Researcher: The target is an acyl carrier protein from the Bacteroidota/Chlorobiota group: MKEKIIGIMAEVFEMPINEFPTEITQGNIENWDSLKHLNLIVELEDAFDKSFEPEEIGEMTSMDKIIEMIEK

The starting antibody Fv, numbered sequentially along each of its heavy (HC) and light (LC) chains, is: VH: QVQLQQSGPRLVRPSQTLSLTCAISGDSVNTFAVAWSWIRQSPSRGLEWLGRTIWADRWHNDYAVSVKSRITVNPDTSRNQFTLQLNSVTPEDTALYYCARTSMLVMPGAFAYWGQGTLVTVSS VL: QSALTQPASVSGSPGQSITISCTGTSSDGIRLRRASWYQQHPDKAPKVLLYDNSKRPSGVSSRFSGSKSGNTASLTISGLQAEDQADYHCSSRANPLTLVFGGGTKLTVL

Predicted starting complex, target first:
Amino acid sequence: MKEKIIGIMAEVFEMPINEFPTEITQGNIENWDSLKHLNLIVELEDAFDKSFEPEEIGEMTSMDKIIEMIEK
Amino acid sequence: QVQLQQSGPRLVRPSQTLSLTCAISGDSVNTFAVAWSWIRQSPSRGLEWLGRTIWADRWHNDYAVSVKSRITVNPDTSRNQFTLQLNSVTPEDTALYYCARTSMLVMPGAFAYWGQGTLVTVSS
Amino acid sequence: QSALTQPASVSGSPGQSITISCTGTSSDGIRLRRASWYQQHPDKAPKVLLYDNSKRPSGVSSRFSGSKSGNTASLTISGLQAEDQADYHCSSRANPLTLVFGGGTKLTVL
């Protein structure tokens, strides 16, 4: 799961996988602005066949929270 | 509910700039995460997505590669509208032009609201 | 550039079921993402029939159904009616930022 999410993030954020920090959070990734966040959510919904509520979207700002919302 | 009303010229000469306006009622052009798009249709090429503007804490624009060098889509919050500007037109830009709305959050990638269409002819 | 391939035309008789395909290619860098489908009658703007491969907006008949398998999305119309005679378009994101349409399919009801 984590590898699939990182691959999607690399595409959305337009950055190489080897440039990702150990702790993947919005605060640690400069390219992760509001537009990139929305695009990430749309790509995650497609990849995992999910639909996220606005409240969930706002909380999905770290790898741990993203995995949590996908496994819900 | 949401309605999109188009306006603009129907005849444009080659090398000139095609300019179209889409006025919005029942929604705001700066509604968060709503994309305002231009799409055109011709008999030979069908529907073509041209580009969009979207408000998400700032304005973001994305354009199809085929027109990226010539296109601008501009929001106007004071008039609650958005515009298409396509520079250096040729007869191959002759098409029926639509404005349309999608939401990144409700129906991502789906154009639920369309303008009435404007047939633009590019000819000498 | 039709990055999404649809048959140019299909036909069916009233009461039959028909399926329209929409196929992307990985070799063009276009992976088929969640598909949307539109119905367009002559001289009218397109009307959304399906989004997210299979979801129907309010007011769209359950005779319209959709699916996606691999790189192909499908629209199925059951109980074909004369009013279903129209053009049908698929669309998908080309990448996270841009969209593409298929070439369109003309449905004739005989």
């Amino acid at each position: 799961m984590k590898e699939k999410i990182i691959g999607i993030m690399a595409e959305v954020f337009e950055m190489p996988i080897n440039e990702f920090p150990t702790e993947i959070t919005q605060g640690n990734i400069e390219n992760w602005d509001s537009l990139k966040h929305l695009n990430l959510i749309v790509e995650l919904e497609d990849a995992f066949d999910k639909s996220f509520e606005p409240e969930e979207i706002g909380e999905m700002t770290s790898m741990d929270k993203i995995i949590e919302m996908i496994e819900k | 509910q949401v309605q999109l009303q188009q306006s603009g010229p129907r005849l444009v000469r080659p090398s000139q700039t095609l300019s179209l306006t889409c006025a919005i009622s029942g929604d705001s052009v700066n509604t968060f995460a709503v994309a305002w798009s231009w799409i055109r249709q011709s008999p030979s090429r069908g529907l073509e997505w041209l580009g969009r503007t979207i408000w998400a804490d700032r304005w973001h624009n994305d354009y199809a590669v085929s027109v990226k060098s010539r296109i601008t889509v501009n929001p106007d919050t004071s008039r609650n509208q958005f515009t298409l500007q396509l520079n250096s037109v040729t007869p191959e830009d002759t098409a029926l032009y639509y404005c349309a709305r999608t939401s990144m959050l409700v129906m991502p990638g789906a154009f639920a609201y369309w303008g009435q269409g404007t047939l633009v002819t590019v000819s000498s | 550039q039709s990055a999404l391939t649809q048959p140019a035309s299909v036909s069916g008789s009233p009461g039959q079921s028909i399926t329209i395909s929409c196929t992307g290619t990985s070799s063009d860098g276009i992976r088929l993402r969640r598909a949307s489908w539109y119905q367009q009658h002559p001289d009218k703007a397109p009307k959304v029939l399906l989004y997210d491969n299979s979801k129907r907006p309010s007011g769209v008949s359950s005779r319209f159904s959709g699916s996606k398998s691999g790189n192909t999305a499908s629209l199925t119309i059951s109980g074909l009616q004369a009013e279903d005679q129209a053009d049908y378009h698929c669309s998908s994101r080309a990448n996270p930022l841009t969209l593409v349409f298929g070439g369109g399919t003309k449905l004739t009801v005989l």

Modeller: Every structure and binding effect here is a computed prediction, not a measurement.

Researcher: What does HC D57E, in CDR-H2, do?

Modeller: Predicted binding is about the same, so the starting design remains the incumbent. Aspartate and glutamate both hydrogen-bond to target S34, and the extra reach seems to add nothing. Elsewhere, LC R31 loses its salt bridge to target E43.

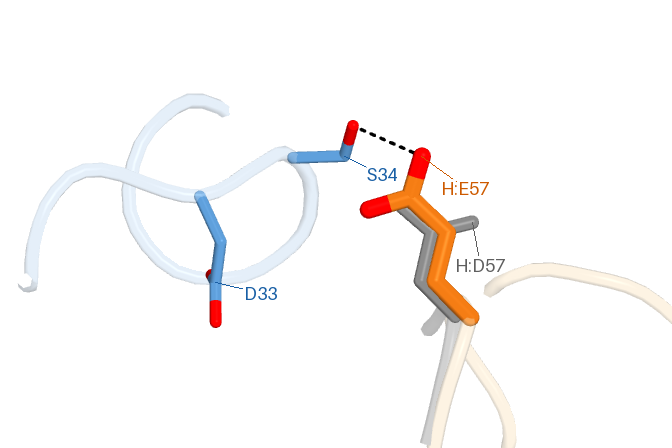
HC D57E near target D33 and S34, with the old binder laid onto the new pose, the old side chain gray, the new orange and target residues blue. In every panel, a dashed line is a polar contact in that particular model; the discussion ignores those that don't recur across predictions.

Researcher: And HC P108R, in CDR-H3?

Modeller: This candidate is predicted to bind more tightly and becomes the incumbent. Proline rests against target V42, whereas arginine forms a salt bridge with target E45 and a hydrogen bond to the F52 backbone. Its long, positive side chain probably helps by reaching polar partners that proline cannot.

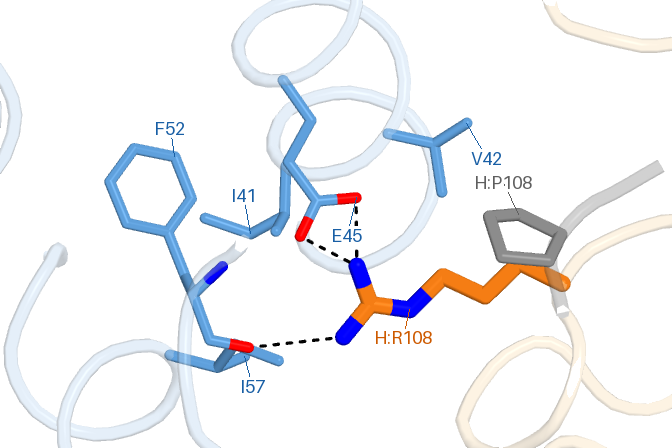
HC P108R with target I41, V42, E45, F52 and I57.

Researcher: What about LC P96Y, in CDR-L3?

Modeller: Predicted binding holds level, and the incumbent stays. Tyrosine keeps proline's contacts with target E11, V12 and E43 and adds N39. However, CDR-L1 gives up some contacts with target E43 and D46, which may cancel the gain.

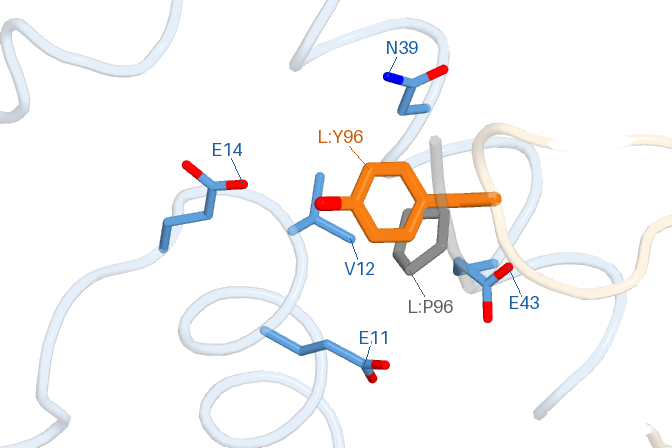
LC P96Y with target E11, V12, E14, N39 and E43.

Researcher: How does LC R34E, in CDR-L1, fare?

Modeller: It is predicted to bind far more weakly and is dropped. Arginine hydrogen-bonds to the backbone of target E45 and K50 and pairs with D49. Glutamate loses those links and puts a negative charge beside target D46, so repulsion probably compounds the loss.

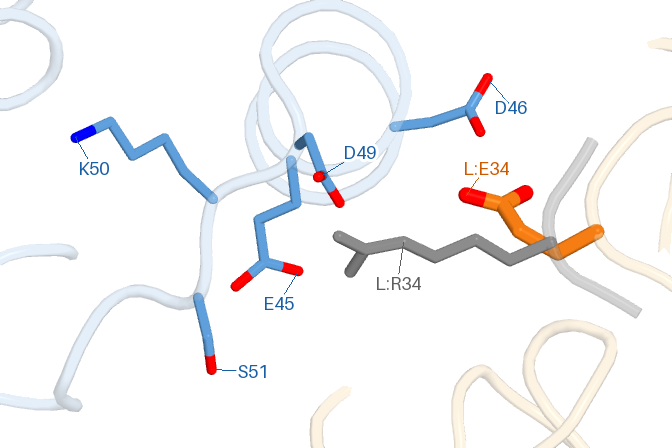
LC R34E with target E45, D46, D49, K50 and S51.

Researcher: What happens with LC L97T, in CDR-L3?

Modeller: Tighter binding is predicted, and the mutation is carried forward. Leucine only grazes target E14, K36 and N39, and threonine just brushes N39. A smaller, polar residue may suit these polar surroundings, but the contacts don't really explain the gain.

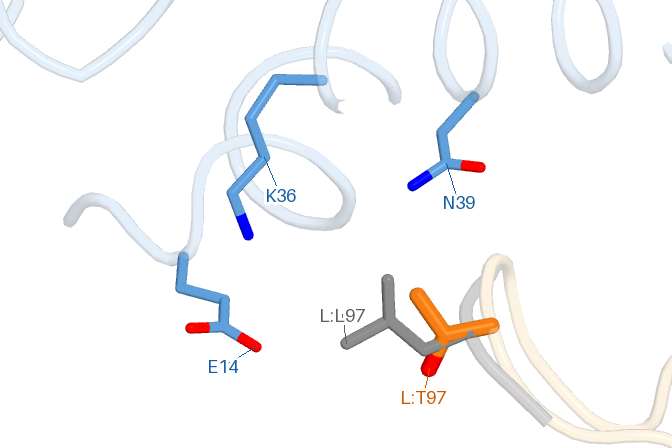
LC L97T with target E14, K36 and N39.

Researcher: And HC T102N/R108P, in CDR-H3, together with LC R34K?

Modeller: The combination is predicted to bind more weakly, so none of it is kept. HC 102 makes no lasting target contact before or after. Proline at HC 108 forfeits the links to target E45 and F52, while LC K34 keeps the backbone hydrogen bonds but loses the bridge to target D49. Undoing the earlier arginine gain is a likely cause, though this candidate cannot separate the three.

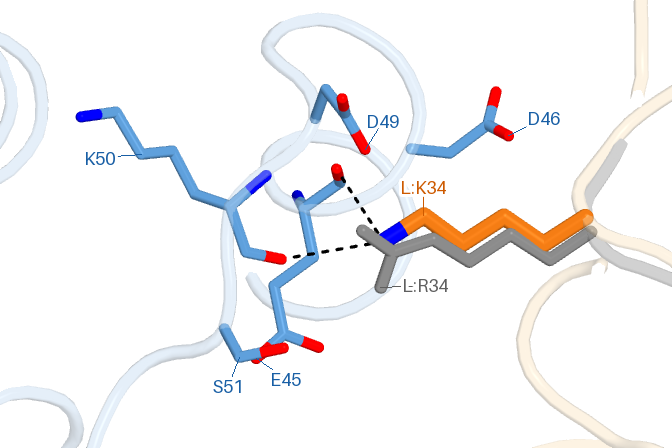
LC R34K with target E45, D46, D49, K50 and S51.

Researcher: What does LC D28G, in CDR-L1, change?

Modeller: Predicted binding is essentially unchanged, and the incumbent stands. Neither residue engages the target steadily, which may be why removing the charge matters little.

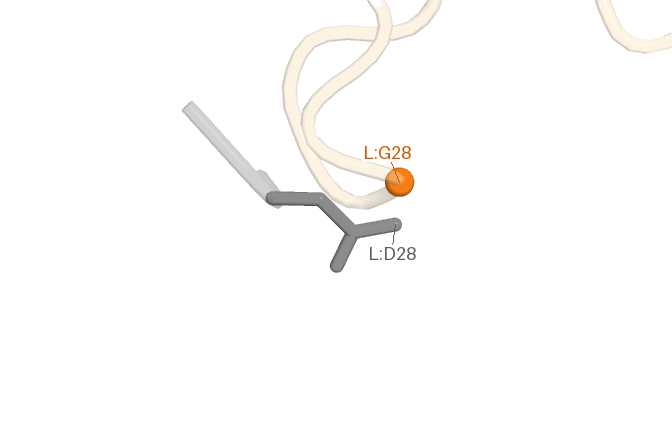
LC D28G, with no target residue near enough to draw.

Researcher: How about HC R108M?

Modeller: It is predicted to bind more weakly, so arginine stays. Methionine only skims target V42 and E45, losing the E45 salt bridge and the F52 backbone bond. Together with the proline result, this suggests the position needs charge and hydrogen-bond donors as well as length.

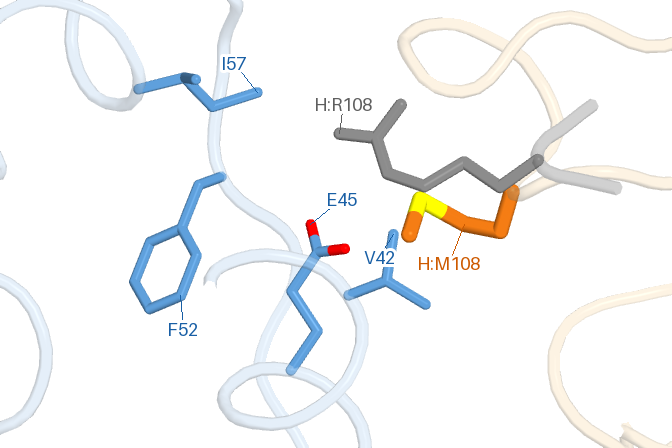
HC R108M with target V42, E45, F52 and I57.

Researcher: What comes of LC R34K/P96Y/L99W?

Modeller: This candidate is predicted to bind more tightly and takes over as incumbent. LC K34 keeps the hydrogen bond to the target K50 backbone and adds one to S51, but loses the bonds to E45 and D46 and the D49 bridge. LC Y96 trades target E11 for N39 and V42. LC 99, in CDR-L3, has no stable target contact either way.

Nearby, LC R33 shifts a salt bridge from target E11 to D46, and LC R93 loses its bridge to target E43. No single mutation can take the credit: tyrosine alone is neutral on an earlier incumbent, and the other two are never isolated.

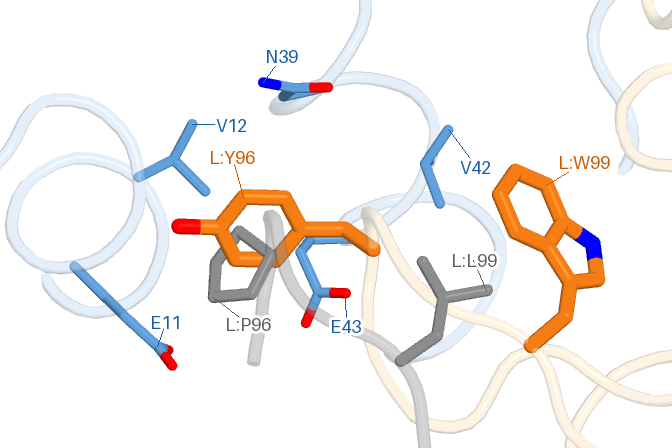
LC P96Y/L99W with target E11, V12, N39, V42 and E43.

Researcher: And HC A33M, in CDR-H1?

Modeller: Much weaker binding is predicted, so alanine remains. It lightly meets target L38, whereas methionine presses against S34, L35 and L38. Meanwhile HC D57 loses its hydrogen bond to target S34, and HC R58 its bridge to target D33. The added bulk seems to dislodge those polar contacts.

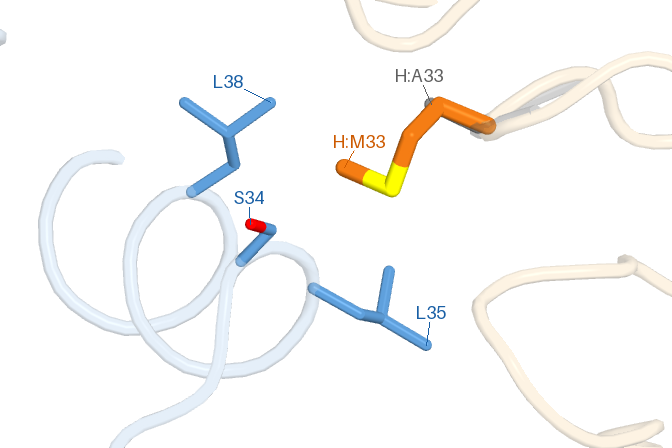
HC A33M with target S34, L35 and L38, the old binder laid onto the new pose.

Researcher: What about HC A56V, in CDR-H2?

Modeller: It is predicted to bind far more weakly and is set aside. Alanine lies against target L35, and valine also reaches S34 and L38. But HC F32 and I54 lose their contacts with target S34 and L35, respectively, and HC D57 loses its hydrogen bond and approaches the like-charged target D33. There appears to be little room for a branched side chain.

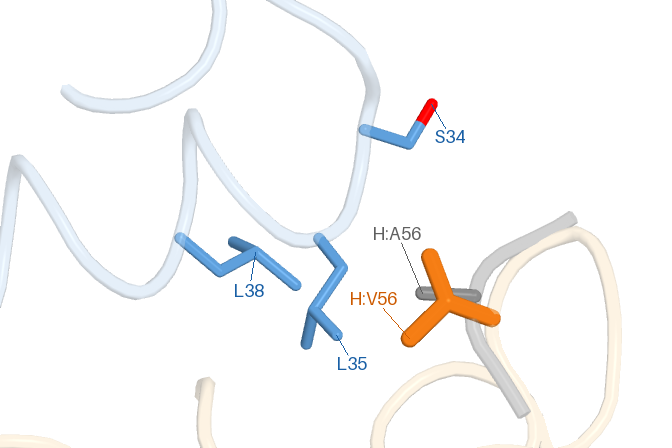
HC A56V with target S34, L35 and L38.

Researcher: How does LC Y96A compare?

Modeller: Its predicted binding is comparable, and the incumbent keeps tyrosine. Alanine loses target V12 but still meets N39, V42 and E43, and gains a backbone hydrogen bond with E43. The aromatic ring therefore looks dispensable.

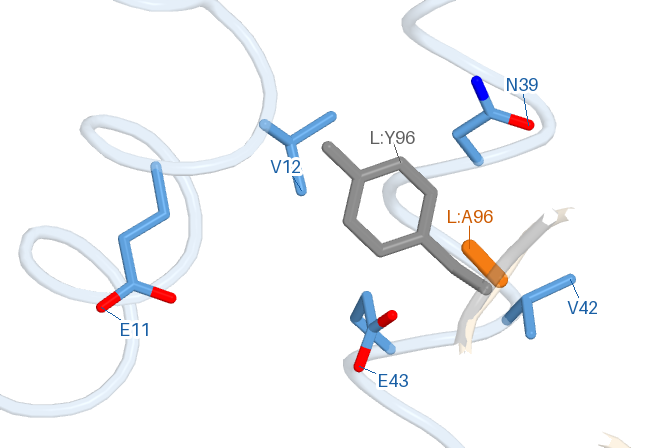
LC Y96A with target E11, V12, N39, V42 and E43.

Researcher: And LC R93L, in CDR-L3?

Modeller: This one is predicted to bind more weakly and is not retained. Arginine leans on target V42, which leucine scarcely reaches. With no salt bridge here in the incumbent, the cost may come from shorter reach or less positive charge near an acidic surface.

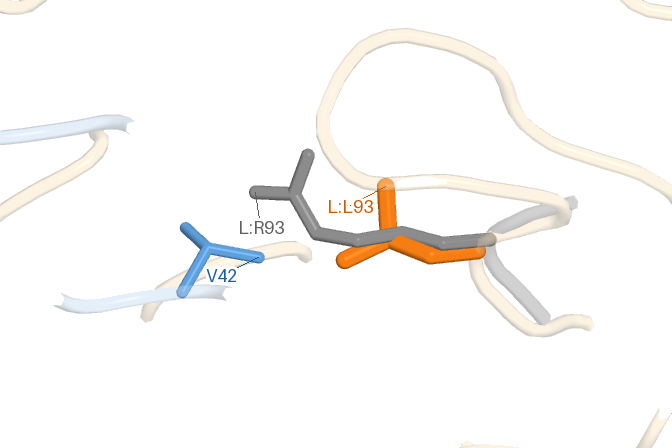
LC R93L with target V42.

Researcher: What happens when HC F32S, in CDR-H1, joins LC R33L/Y96E?

Modeller: The candidate is predicted to bind much more weakly, leaving the incumbent in place. Beforehand, HC F32 touches target S34, LC R33 bridges to target E43 and D46, and LC Y96 lies across target V12, N39, V42 and E43. The new pose is too uncertain to read. Removing a positive charge and adding a negative one beside an acidic helix is plausibly costly, but the blame cannot be apportioned.

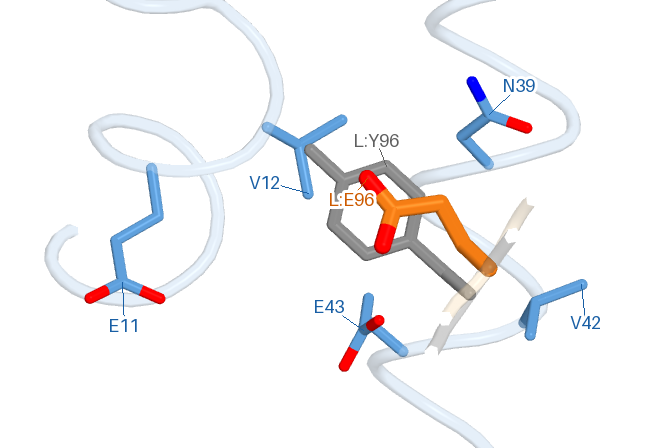
LC Y96E with target E11, V12, N39, V42 and E43.

Researcher: What does HC A56T do?

Modeller: Weaker binding is predicted, though less drastically than with valine, and alanine stays. Threonine still contacts target L35, but HC D57 again loses its bond to target S34 and nears D33. Both substitutes branch close to the backbone, which points to shape more than polarity.

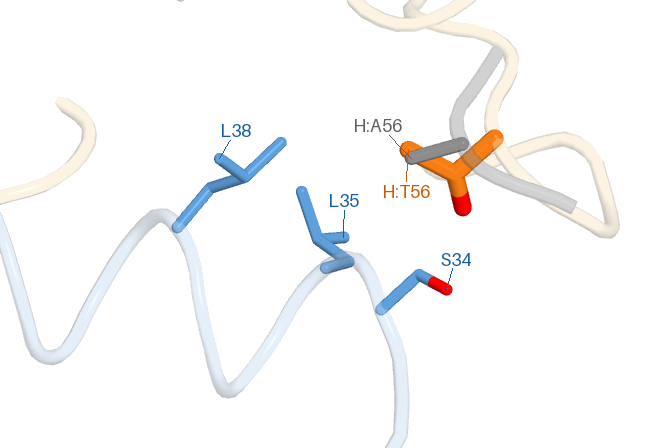
HC A56T with target S34, L35 and L38.

Researcher: And HC A33Y/I54K/H60Y, across CDR-H1 and CDR-H2?

Modeller: It is predicted to bind far more weakly and is discarded. In the incumbent, HC I54 and H60 both rest on target L35, and HC A33 grazes target L38. No reliable pose emerges for the candidate. Crowding, or a charge beside the hydrophobic L35, could be responsible, but neither is isolated.

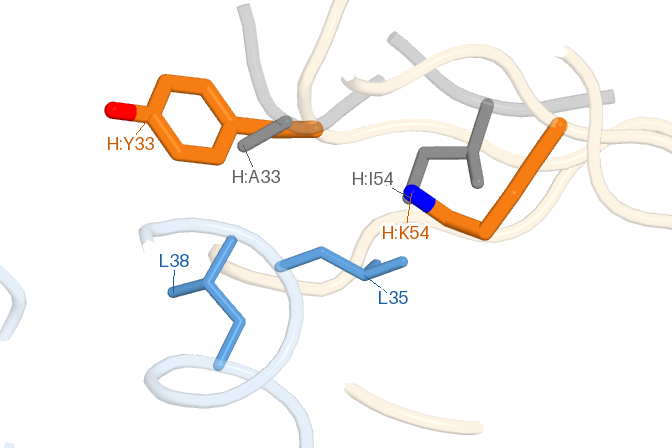
HC A33Y/I54K with target L35 and L38.

Researcher: Which design is best overall?

Modeller: The incumbent carrying HC P108R and LC R34K/P96Y/L97T/L99W: VH: QVQLQQSGPRLVRPSQTLSLTCAISGDSVNTFAVAWSWIRQSPSRGLEWLGRTIWADRWHNDYAVSVKSRITVNPDTSRNQFTLQLNSVTPEDTALYYCARTSMLVMRGAFAYWGQGTLVTVSS VL: QSALTQPASVSGSPGQSITISCTGTSSDGIRLRKASWYQQHPDKAPKVLLYDNSKRPSGVSSRFSGSKSGNTASLTISGLQAEDQADYHCSSRANYTTWVFGGGTKLTVL

It is predicted to bind far more tightly than the start, with a confidently modelled interface.

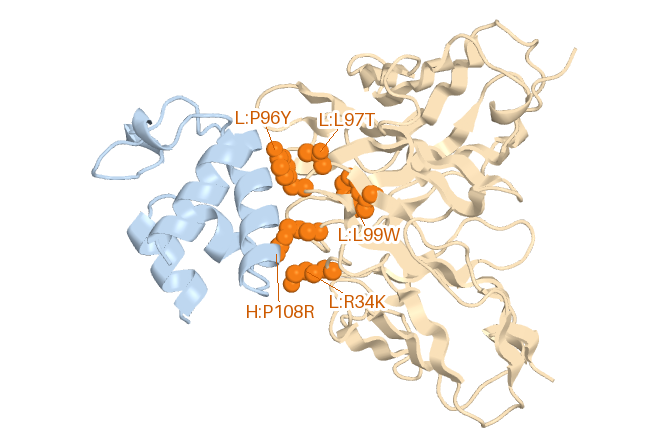
The whole final complex, target pale blue and binder pale orange, with side chains that differ from the start as orange spheres.

Researcher: What does this target want from a binder?

Modeller: The predictions favor positive side chains facing the helix that bears target E43, E45 and D46. That means arginine at HC 108, which also reaches the target F52 backbone, and arginine or lysine at LC 34. LC R31 and R33 supply further salt bridges, though neither is varied alone, and arginine is preferred to leucine at LC 93, beside target V42.

Around target S34 and L35, they favor preserving the close fit: small alanines at HC 33 and 56, packing from HC I54 and H60, an acidic hydrogen-bond acceptor at HC 57, and HC R58 paired with target D33. LC 96 tolerates quite different sizes, and threonine is preferred to leucine at LC 97. They disfavor negative charge at LC 34, uncharged replacements at HC 108, and bulk at HC 33 or 56, where extra contacts come at the expense of neighboring ones.